Biochemist: The target is the FAD assembly factor SdhE from Alphaproteobacteria: MQNIETKRKQLLYRSTHRGCKETDILIGEFAEKYIPSFSLQELLDYERVLEIDDVILYDLICEKISPEDSLVDSKIIKLIINFNRIRINAA

The starting antibody Fv is: VH: QVQLQESGPGLVKPSETLSLTCSVSGGSKIVPFSTWIRQPPGKGLEWVGYILDSGRTAYNPSLKSRITISVAPSKNHFSLELTSMTAADTAVYYCARASLESAGGPDYWGQGTLVTVSS VL: DIVMTQSPVSLPVTPGEPASISCNSSQSLSKYSGLIFIDWYLQKPGQSPKLMIYLNSDRAFGVPDRFSGSGSGTDFTLKISRVEAEDVGVYYCMQTLQLPHTFGPGTRVDIK

Predicted structure:
């Protein structure tokens, strides 16, 4: 059985290596800050978010579509949206 | 759990600079989003600004260039400087943790410290 | 800046009775994401404010279920289903949709 620290490392790597510079920066910054404190359930929820197509995920994070319209309803997506808003507003 | 405490002078002369520090203890020692809010005696609440643990800031435009918020390298405390103080700046100053869940709203507040500007 | 208003200014209550506080914003606090960017705070006498409700309807940790938030667009309500003596204080709404974050002027809830 894979231990939780191995899962954290795998998800952090995936968060910074999606292949799109804009998504890698935003998602990578979120992951570096919050993955260390996620419970196992939060890590599993985050893994499902990472499986979302890059175009759809970017549109969700930038609030161009609703999570309900995408049939994705996740606390993790809401946290990423809020992180993006806070980060963009700061200089 | 996370605890925040303000410290600094309670009395500031007009035109001088207020300097306050917020100490963070308990729970996680790193507070990724830190906020200052103030409340004039008997009045409502005013958002002053916030700082990310990266050092990036956002300030209330009503206070414009008078604010500087900074975070210590250790991330265990952060500071507020407010220049050119006037009687209108007399208030209880609160530091707080900003909540990611509430899009940057404060979720844990310090006790507050009264700062009086007197001639 | 988004202007937040609240009513009533003062709300005398008897323990066990319901209470309702309104907050209005000068522009919609909703986004296409379905998020609604309003928080509610309680400042008990002599204390710092405490987060009660975030994102319109989510209760903060440790907040009893007698507190509920609702609303949409520009009209929002905090309800207390059965007021207890410990619920007295000033209630503030605050929007987090855009900077500067702005508070309503407060509603004072007192035992009559």
């Amino acid at each position: 059985m894979q231990n939780i620290e191995t899962k954290r490392k795998q998800l952090l790597y995936r968060s910074t290596h999606r292949g799109c510079k804009e998504t890698d920066i935003l998602i990578g910054e979120f992951a570096e800050k919050y993955i260390p404190s996620f419970s196992l359930q939060e890590l599993l929820d985050y893994e499902r978010v990472l499986e979302i197509d890059d175009v759809i995920l970017y549109d969700l994070i930038c609030e161009k579509i609703s999570p309900e319209d995408s049939l994705v309803d996740s606390k993790i997506i809401k946290l990423i949206i809020n992180f993006n808003r806070i980060r963009i507003n700061a200089a | 759990q996370v605890q925040l405490q303000e410290s600094g002078p309670g009395l500031v002369k007009p035109s001088e600079t207020l300097s306050l520090t917020c100490s963070v203890s308990g729970g996680s020692k790193i507070v990724p989003f830190s906020t200052w809010i103030r409340q004039p005696p008997g009045k409502g609440l005013e958002w002053v600004g916030y700082i990310l643990d990266s050092g990036r800031t956002a300030y209330n435009p009503s206070l414009k260039s008078r604010i500087t918020i900074s975070v210590a390298p250790s991330k265990n405390h952060f500071s507020l400087e407010l220049t050119s103080m006037t009687a209108a700046d007399t208030a209880v100053y609160y530091c707080a943790r900003a909540s990611l869940e509430s899009a940057g709203g404060p979720d844990y507040w310090g006790q507050g410290t009264l700062v009086t500007v007197s001639s | 800046d988004i202007v937040m208003t609240q009513s009533p200014v003062s709300l005398p209550v008897t323990p066990g009775e319901p209470a309702s506080i309104s907050c209005n914003s000068s522009q919609s606090l909703s986004k296409y994401s379905g998020l609604i960017f309003i928080d509610w705070y309680l400042q008990k006498p002599g204390q710092s404010p405490k987060l009660m409700i975030y994102l319109n309807s989510d209760r903060a940790f440790g907040v009893p279920d007698r507190f509920s938030g609702s609303g949409s667009g520009t009209d929002f309500t905090l309800k207390i289903s059965r007021v207890e003596a410990e619920d007295v204080g000033v209630y503030y709404c605050m929007q987090t949709l855009q900077l500067p974050h702005t508070f309503g002027p407060g509603t004072r809830v007192d035992i009559k």

Structural biologist: Every structure and every effect on binding here is a computational prediction, not a measurement.

Biochemist: Numbering sequentially along each chain, the first candidate has heavy-chain Y50W, A58S and A103T. Is it worth pursuing?

Structural biologist: Tyr50 hydrogen-bonds to the backbone of target Ile86, Ala58 grazes target Asn89 and Ala90, and Ala103 grazes target Asn82 and Ile86. No, it is predicted to bind far worse, with no reliable pose. Losing the tyrosine hydroxyl may matter, but the changes can't be separated. The starting design remains the template.

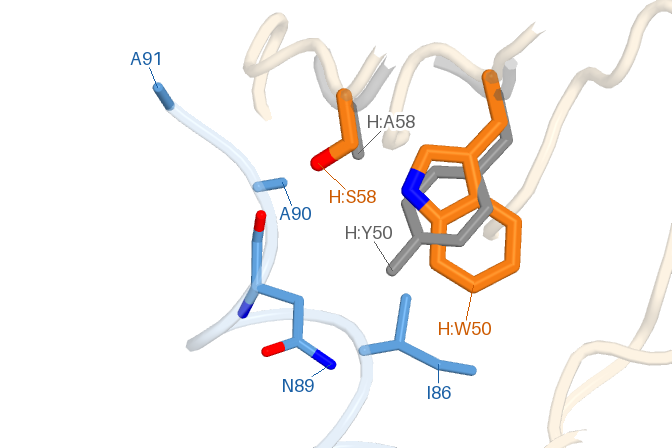
Heavy-chain Y50W and A58S overlaid on the template's pose near target Ile86, Asn89 and Ala90, with old side chains gray, new ones orange and target residues blue. Here and below, any dashes link polar atoms that lie close in one sampled model; the description keeps to bonds found in a majority of the models.

Biochemist: Does heavy-chain A103L alone, at that light contact with target Asn82 and Ile86, improve binding, or is it a liability?

Structural biologist: It's a large predicted liability, and no convincing complex forms. As this template sits on the target, there may be too little room for leucine.

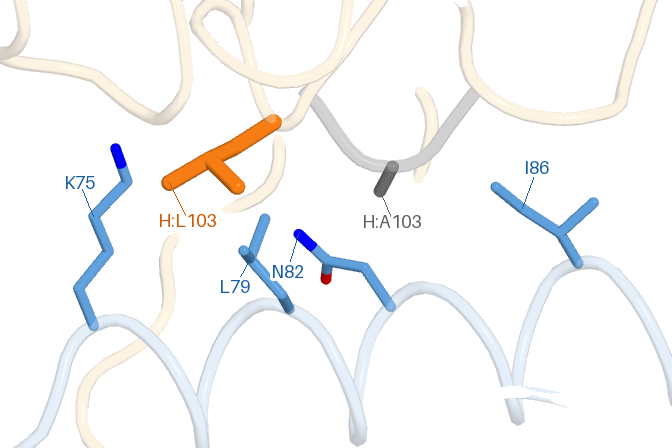
Heavy-chain A103L overlaid near target Leu79, Asn82 and Ile86.

Biochemist: What happens to affinity with heavy-chain G104I and light-chain L97W?

Structural biologist: Gly104 brushes target Ile86, and the Leu97 backbone hydrogen-bonds to target Arg85. Predicted affinity falls sharply, leaving the pose uncertain. Both changes add bulk, so either could crowd the interface.

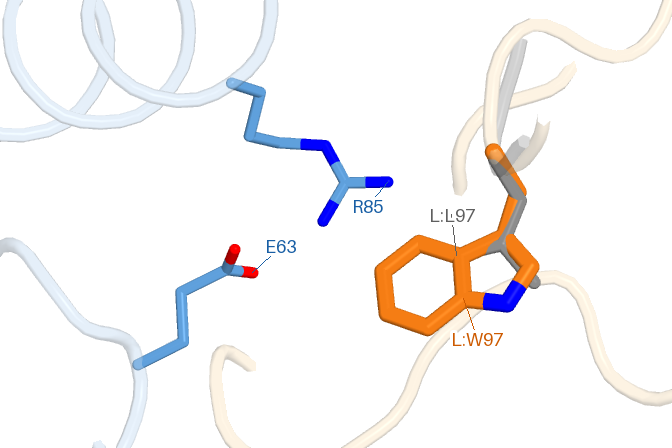
Light-chain L97W overlaid near target Glu63 and Arg85.

Biochemist: Would you expect heavy-chain L100W with light-chain F37Q to improve, impair or maintain binding?

Structural biologist: Leu100 nestles among target Phe30, Tyr34, Leu79, Asn82 and Phe83, its backbone bonding to that asparagine. Phe37 rests against target Arg85. I expect severely impaired binding, and no dependable pose emerges. Tryptophan may overfill that largely hydrophobic patch, while glutamine gives up a ring against the arginine.

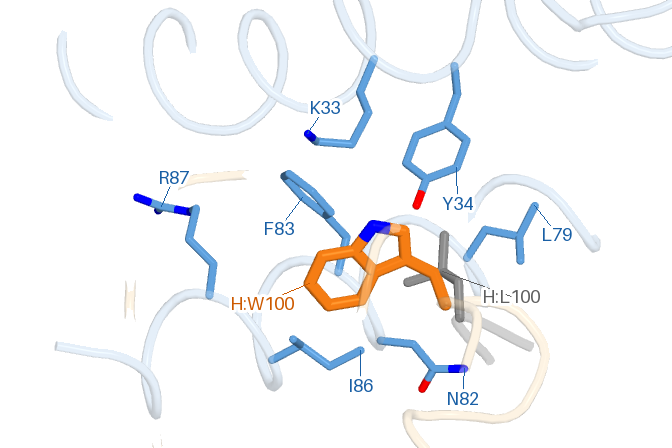
Heavy-chain L100W overlaid near target Tyr34, Leu79 and Phe83.

Biochemist: Is a candidate with heavy-chain L52K and T57P plus light-chain S33G worth pursuing?

Structural biologist: Leu52 touches target Ala90, Thr57 pairs backbones with target Ala91, and Ser33 hydrogen-bonds to target Glu63. No, it is predicted to bind worse. The pose shifts, and Lys52 bonds to the backbone of target Ala90, but Pro57 and Gly33 hold no lasting contact. Heavy-chain Arg56 also loses its bonds to the target backbone. New packing against target Lys33, Ile86 and Ile88 apparently doesn't compensate.

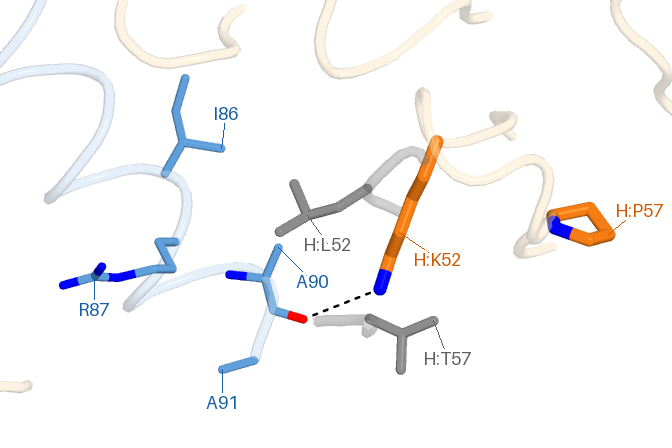
Heavy-chain L52K and T57P near target Arg87, Ala90 and Ala91.

Biochemist: Light-chain S33R and F37L replace the serine bonded to target Glu63 and the ring against target Arg85. Improvement or liability?

Structural biologist: A serious predicted liability, without a trustworthy pose. Arginine could in principle pair with the glutamate, but it may be too long here, or the missing ring may be responsible.

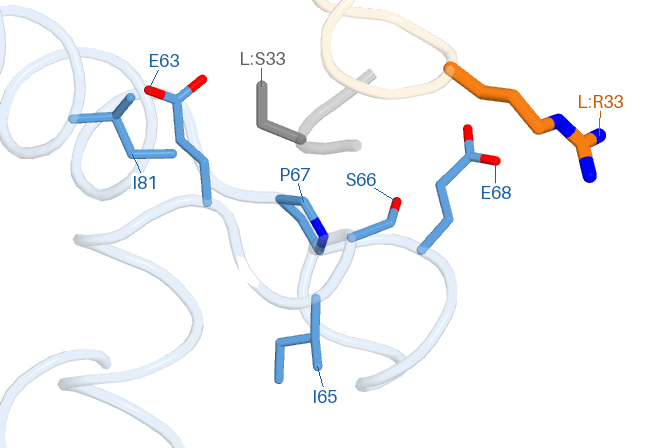
Light-chain S33R overlaid near target Glu63, Ser66 and Pro67.

Biochemist: How does affinity respond to heavy-chain D53Q with light-chain Y32N and F37Q?

Structural biologist: Asp53 forms a salt bridge with target Lys33, Tyr32 skims target Glu63, Ile65 and Ser66, and Phe37 meets target Arg85. Computed affinity drops steeply, and the pose is unresolved. Neutralizing the aspartate is one plausible cost.

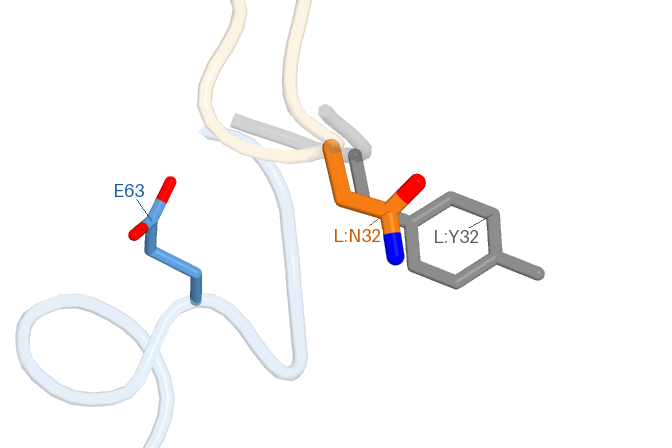
Light-chain Y32N beside target Glu63.

Biochemist: What's your estimate for heavy-chain R56G with light-chain K31E?

Structural biologist: Arg56 hydrogen-bonds to the backbone of target Arg87 and Ala90, and Lys31 lies against target Glu63. They sit near like charges, target Arg87 and Arg85 respectively. Binding is predicted to suffer badly, with no settled pose. Those contacts may be worth more than any relief from repulsion.

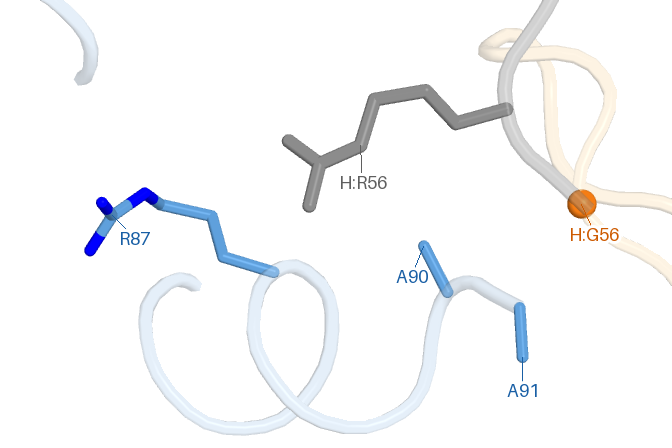
Heavy-chain R56G near target Arg87, Ala90 and Ala91.

Biochemist: Light-chain Gln98 only just reaches target Arg85. Is Q98I worth pursuing?

Structural biologist: No, predicted binding is far worse. Ile98 makes no persistent contact, while heavy-chain Glu101 trades packing on target Leu79 for a salt bridge with target Lys75. The contacts don't explain so large a loss.

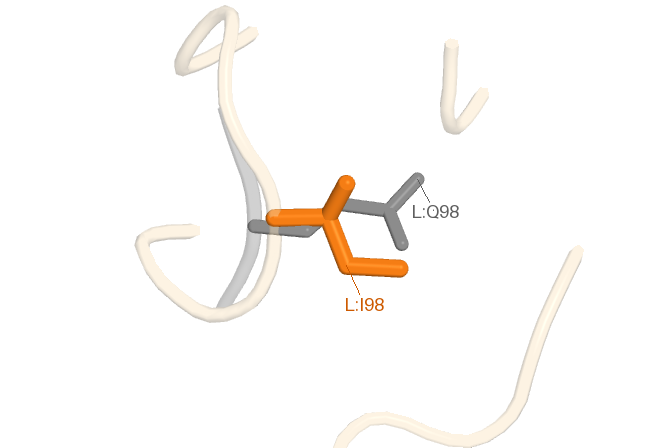
Light-chain Q98I, with no target residue close enough to draw.

Biochemist: Light-chain Leu97 bonds through its backbone to target Arg85. Does L97A help or hurt?

Structural biologist: It improves predicted binding and becomes the template. Ala97 keeps that bond, and the light-chain Tyr32 backbone gains one to target Ser66. Light-chain Lys31 leaves target Glu63 and the like charge of target Arg85. A smaller side chain may let the neighboring loops settle more comfortably.

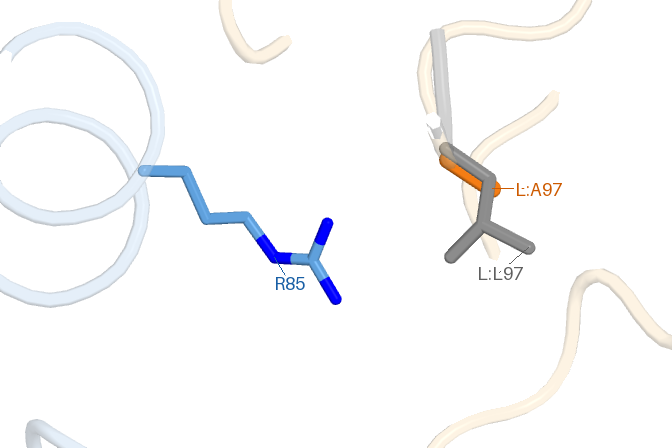
Light-chain L97A beside target Arg85.

Biochemist: What happens to affinity when heavy-chain D53E, E101Y and A103L go into that template?

Structural biologist: Asp53 pairs with target Lys33. Glu101 touches target Leu79 and bonds through its backbone to target Asn82, which Ala103 also contacts. Predicted affinity falls a long way, with no credible pose. A longer acid might misplace the salt bridge, or the bulkier loop might not fit this arrangement.

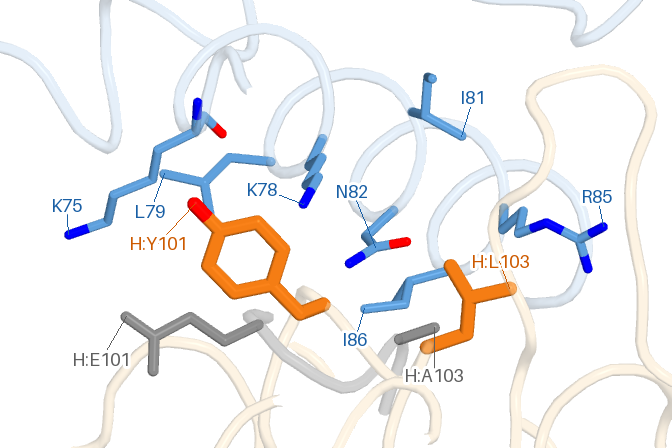
Heavy-chain E101Y and A103L overlaid near target Lys78, Leu79 and Asn82.

Biochemist: Heavy-chain Tyr50 both presses against target Ile86 and bonds to its backbone. Your estimate for Y50D?

Structural biologist: It is expected to impair binding greatly, and the antibody can't be placed reliably. Aspartate is probably too short for that bond and poorly suited to a hydrophobic neighbor.

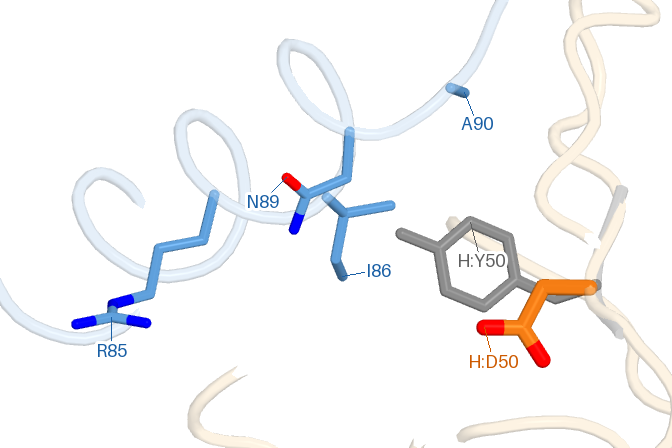
Heavy-chain Y50D overlaid near target Ile86 and Asn89.

Biochemist: Are light-chain S33G, F37W and D58T worth pursuing together?

Structural biologist: Ser33 bonds to target Glu63, Phe37 leans on target Arg85, and Asp58 grazes target Lys78. No, modelled binding is much worse and the pose indeterminate. Glycine removes a hydroxyl and tryptophan may be oversized, though neither effect is isolated.

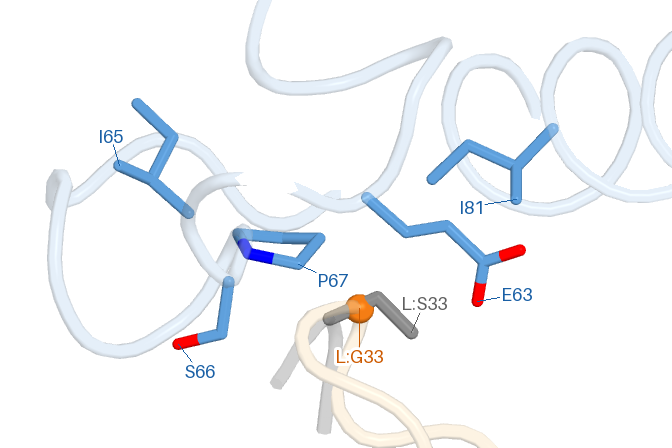
Light-chain S33G near target Glu63, Ser66 and Pro67.

Biochemist: Is heavy-chain E101Y with light-chain Y32P and F37Y an improvement or a liability?

Structural biologist: Glu101 contacts target Leu79 and Asn82, the Tyr32 backbone bonds to target Ser66, and Phe37 meets target Arg85. Together they improve predicted binding, and all are carried forward. The Tyr101 backbone bonds to target Lys75, and Pro32 rests on target Lys64. Tyr37 keeps the arginine contact and adds a hydrogen bond to target Glu63.

Heavy-chain Leu100 moves from target Leu79 and Asn82 toward target Lys33, which heavy-chain Ile30 and Val31 now also engage. Adding a hydroxyl while keeping the ring at light-chain 37 plausibly helps, but the credit belongs to the set.

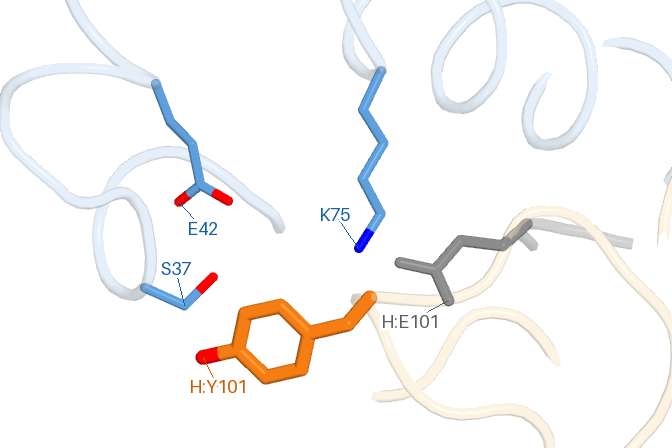
Heavy-chain E101Y near target Ser37, Glu42 and Lys75, with the old binder laid onto the new pose.

Biochemist: What do heavy-chain P32L and A103L do to affinity?

Structural biologist: Heavy-chain Pro32 skims target Tyr34 and Ile86, while Ala103 now lies against target Lys78 and Leu79. Predicted affinity rises, making this the template. Leu32 packs against target Phe83 and Ile86, a good hydrophobic match, and Leu103 keeps the alanine's partners. Heavy-chain Tyr101 gains contacts with target Phe38 and Glu42, although light-chain Asp58 loses a salt bridge to target Lys78.

A103L alone was very costly in the starting design. Its different surroundings may now accommodate leucine, or P32L may supply the gain.

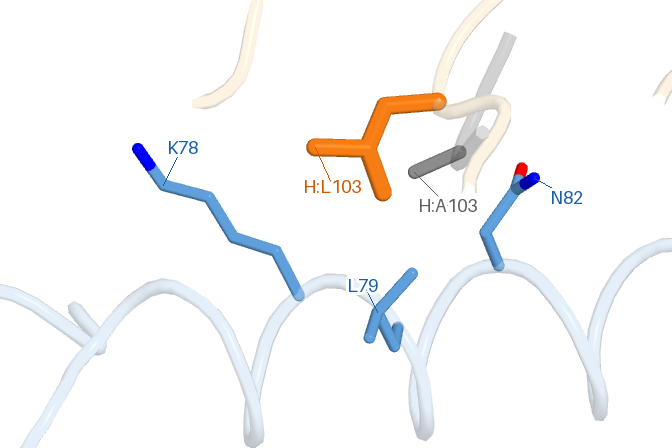
Heavy-chain A103L near target Lys78, Leu79 and Asn82.

Biochemist: Light-chain Leu35 sits against target Lys78 and Ile81. Would L35I improve, impair or maintain binding?

Structural biologist: It is predicted to roughly maintain it, so the template keeps leucine. Ile35 only brushes target Glu63, Pro67, Lys78 and Ile81, suggesting that snug packing here isn't critical.

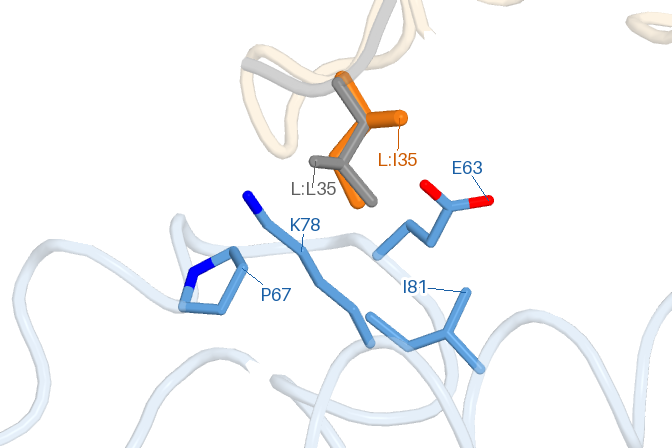
Light-chain L35I near target Glu63, Pro67, Lys78 and Ile81.

Biochemist: Is the heavy-chain L32K, Y50R and Y101Q candidate worth pursuing?

Structural biologist: Leu32 covers target Phe83 and Ile86, and Tyr50 holds that same isoleucine. Tyr101 hydrogen-bonds to target Ser37 and Glu42 and packs against target Phe38 and Leu79. No, it is predicted to bind far worse, with no clear pose. Positive charges on that hydrophobic patch and the loss of the rings could each contribute.

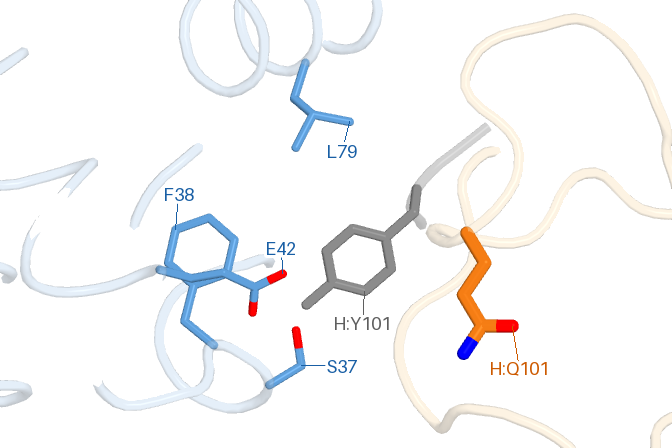
Heavy-chain Y101Q overlaid near target Ser37, Phe38, Glu42 and Leu79.

Biochemist: Do heavy-chain Y50R, Y101I and L103F help binding or hinder it?

Structural biologist: The tyrosines have those same partners, and Leu103 lies on target Lys78 and Leu79. They're a major predicted liability, yielding no reliable complex. Losing the tyrosines' packing and hydrogen bonds is a likely cause, so phenylalanine can't be judged separately.

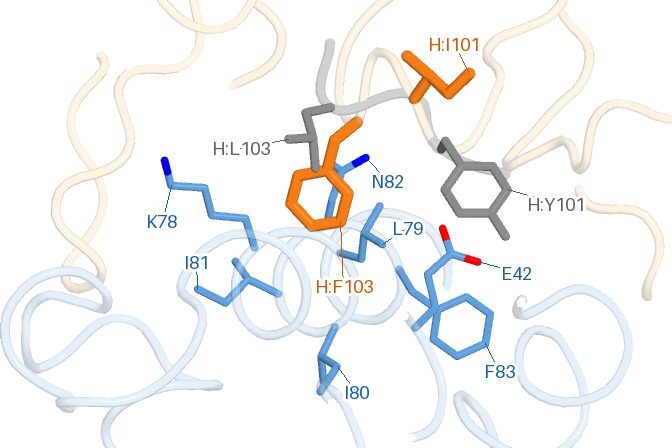
Heavy-chain L103F and Y101I overlaid near target Glu42, Lys78 and Leu79.

Biochemist: Which design is best overall?

Structural biologist: The one with heavy-chain P32L, E101Y and A103L and light-chain Y32P, F37Y and L97A, predicted to bind far better than the start: VH: QVQLQESGPGLVKPSETLSLTCSVSGGSKIVLFSTWIRQPPGKGLEWVGYILDSGRTAYNPSLKSRITISVAPSKNHFSLELTSMTAADTAVYYCARASLYSLGGPDYWGQGTLVTVSS VL: DIVMTQSPVSLPVTPGEPASISCNSSQSLSKPSGLIYIDWYLQKPGQSPKLMIYLNSDRAFGVPDRFSGSGSGTDFTLKISRVEAEDVGVYYCMQTAQLPHTFGPGTRVDIK

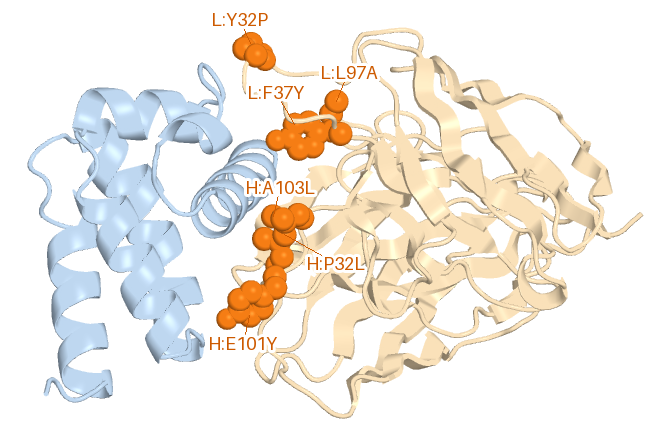
The whole final complex, with the target pale blue, the binder pale orange and side chains that differ from the start as orange spheres.

Biochemist: So what does this target want from a binder?

Structural biologist: The predictions favor hydrophobic packing edged with polar bonds. Heavy-chain Leu32, Phe33 and Tyr50 gather around target Ile86, and heavy-chain Leu100 and Leu103 meet target Tyr34 and Leu79 respectively. Tyrosine suits places where a ring can pack while a hydroxyl bonds: heavy-chain 50, heavy-chain 101 by target Ser37 and Glu42, and light-chain 37 between target Glu63 and Arg85.

Around these, the favored design keeps heavy-chain Asp53 for target Lys33, heavy-chain Arg56 and Thr57 for the target's C-terminal backbone, and light-chain Ser33 for target Glu63.

Single changes support heavy-chain Tyr50, a small residue at light-chain 97 and keeping light-chain Gln98; most other preferences are inferred from combinations. The predictions argue against charges beside target Ile86, stripping out hydrogen-bonding side chains, and adding bulk before the pose has room for it.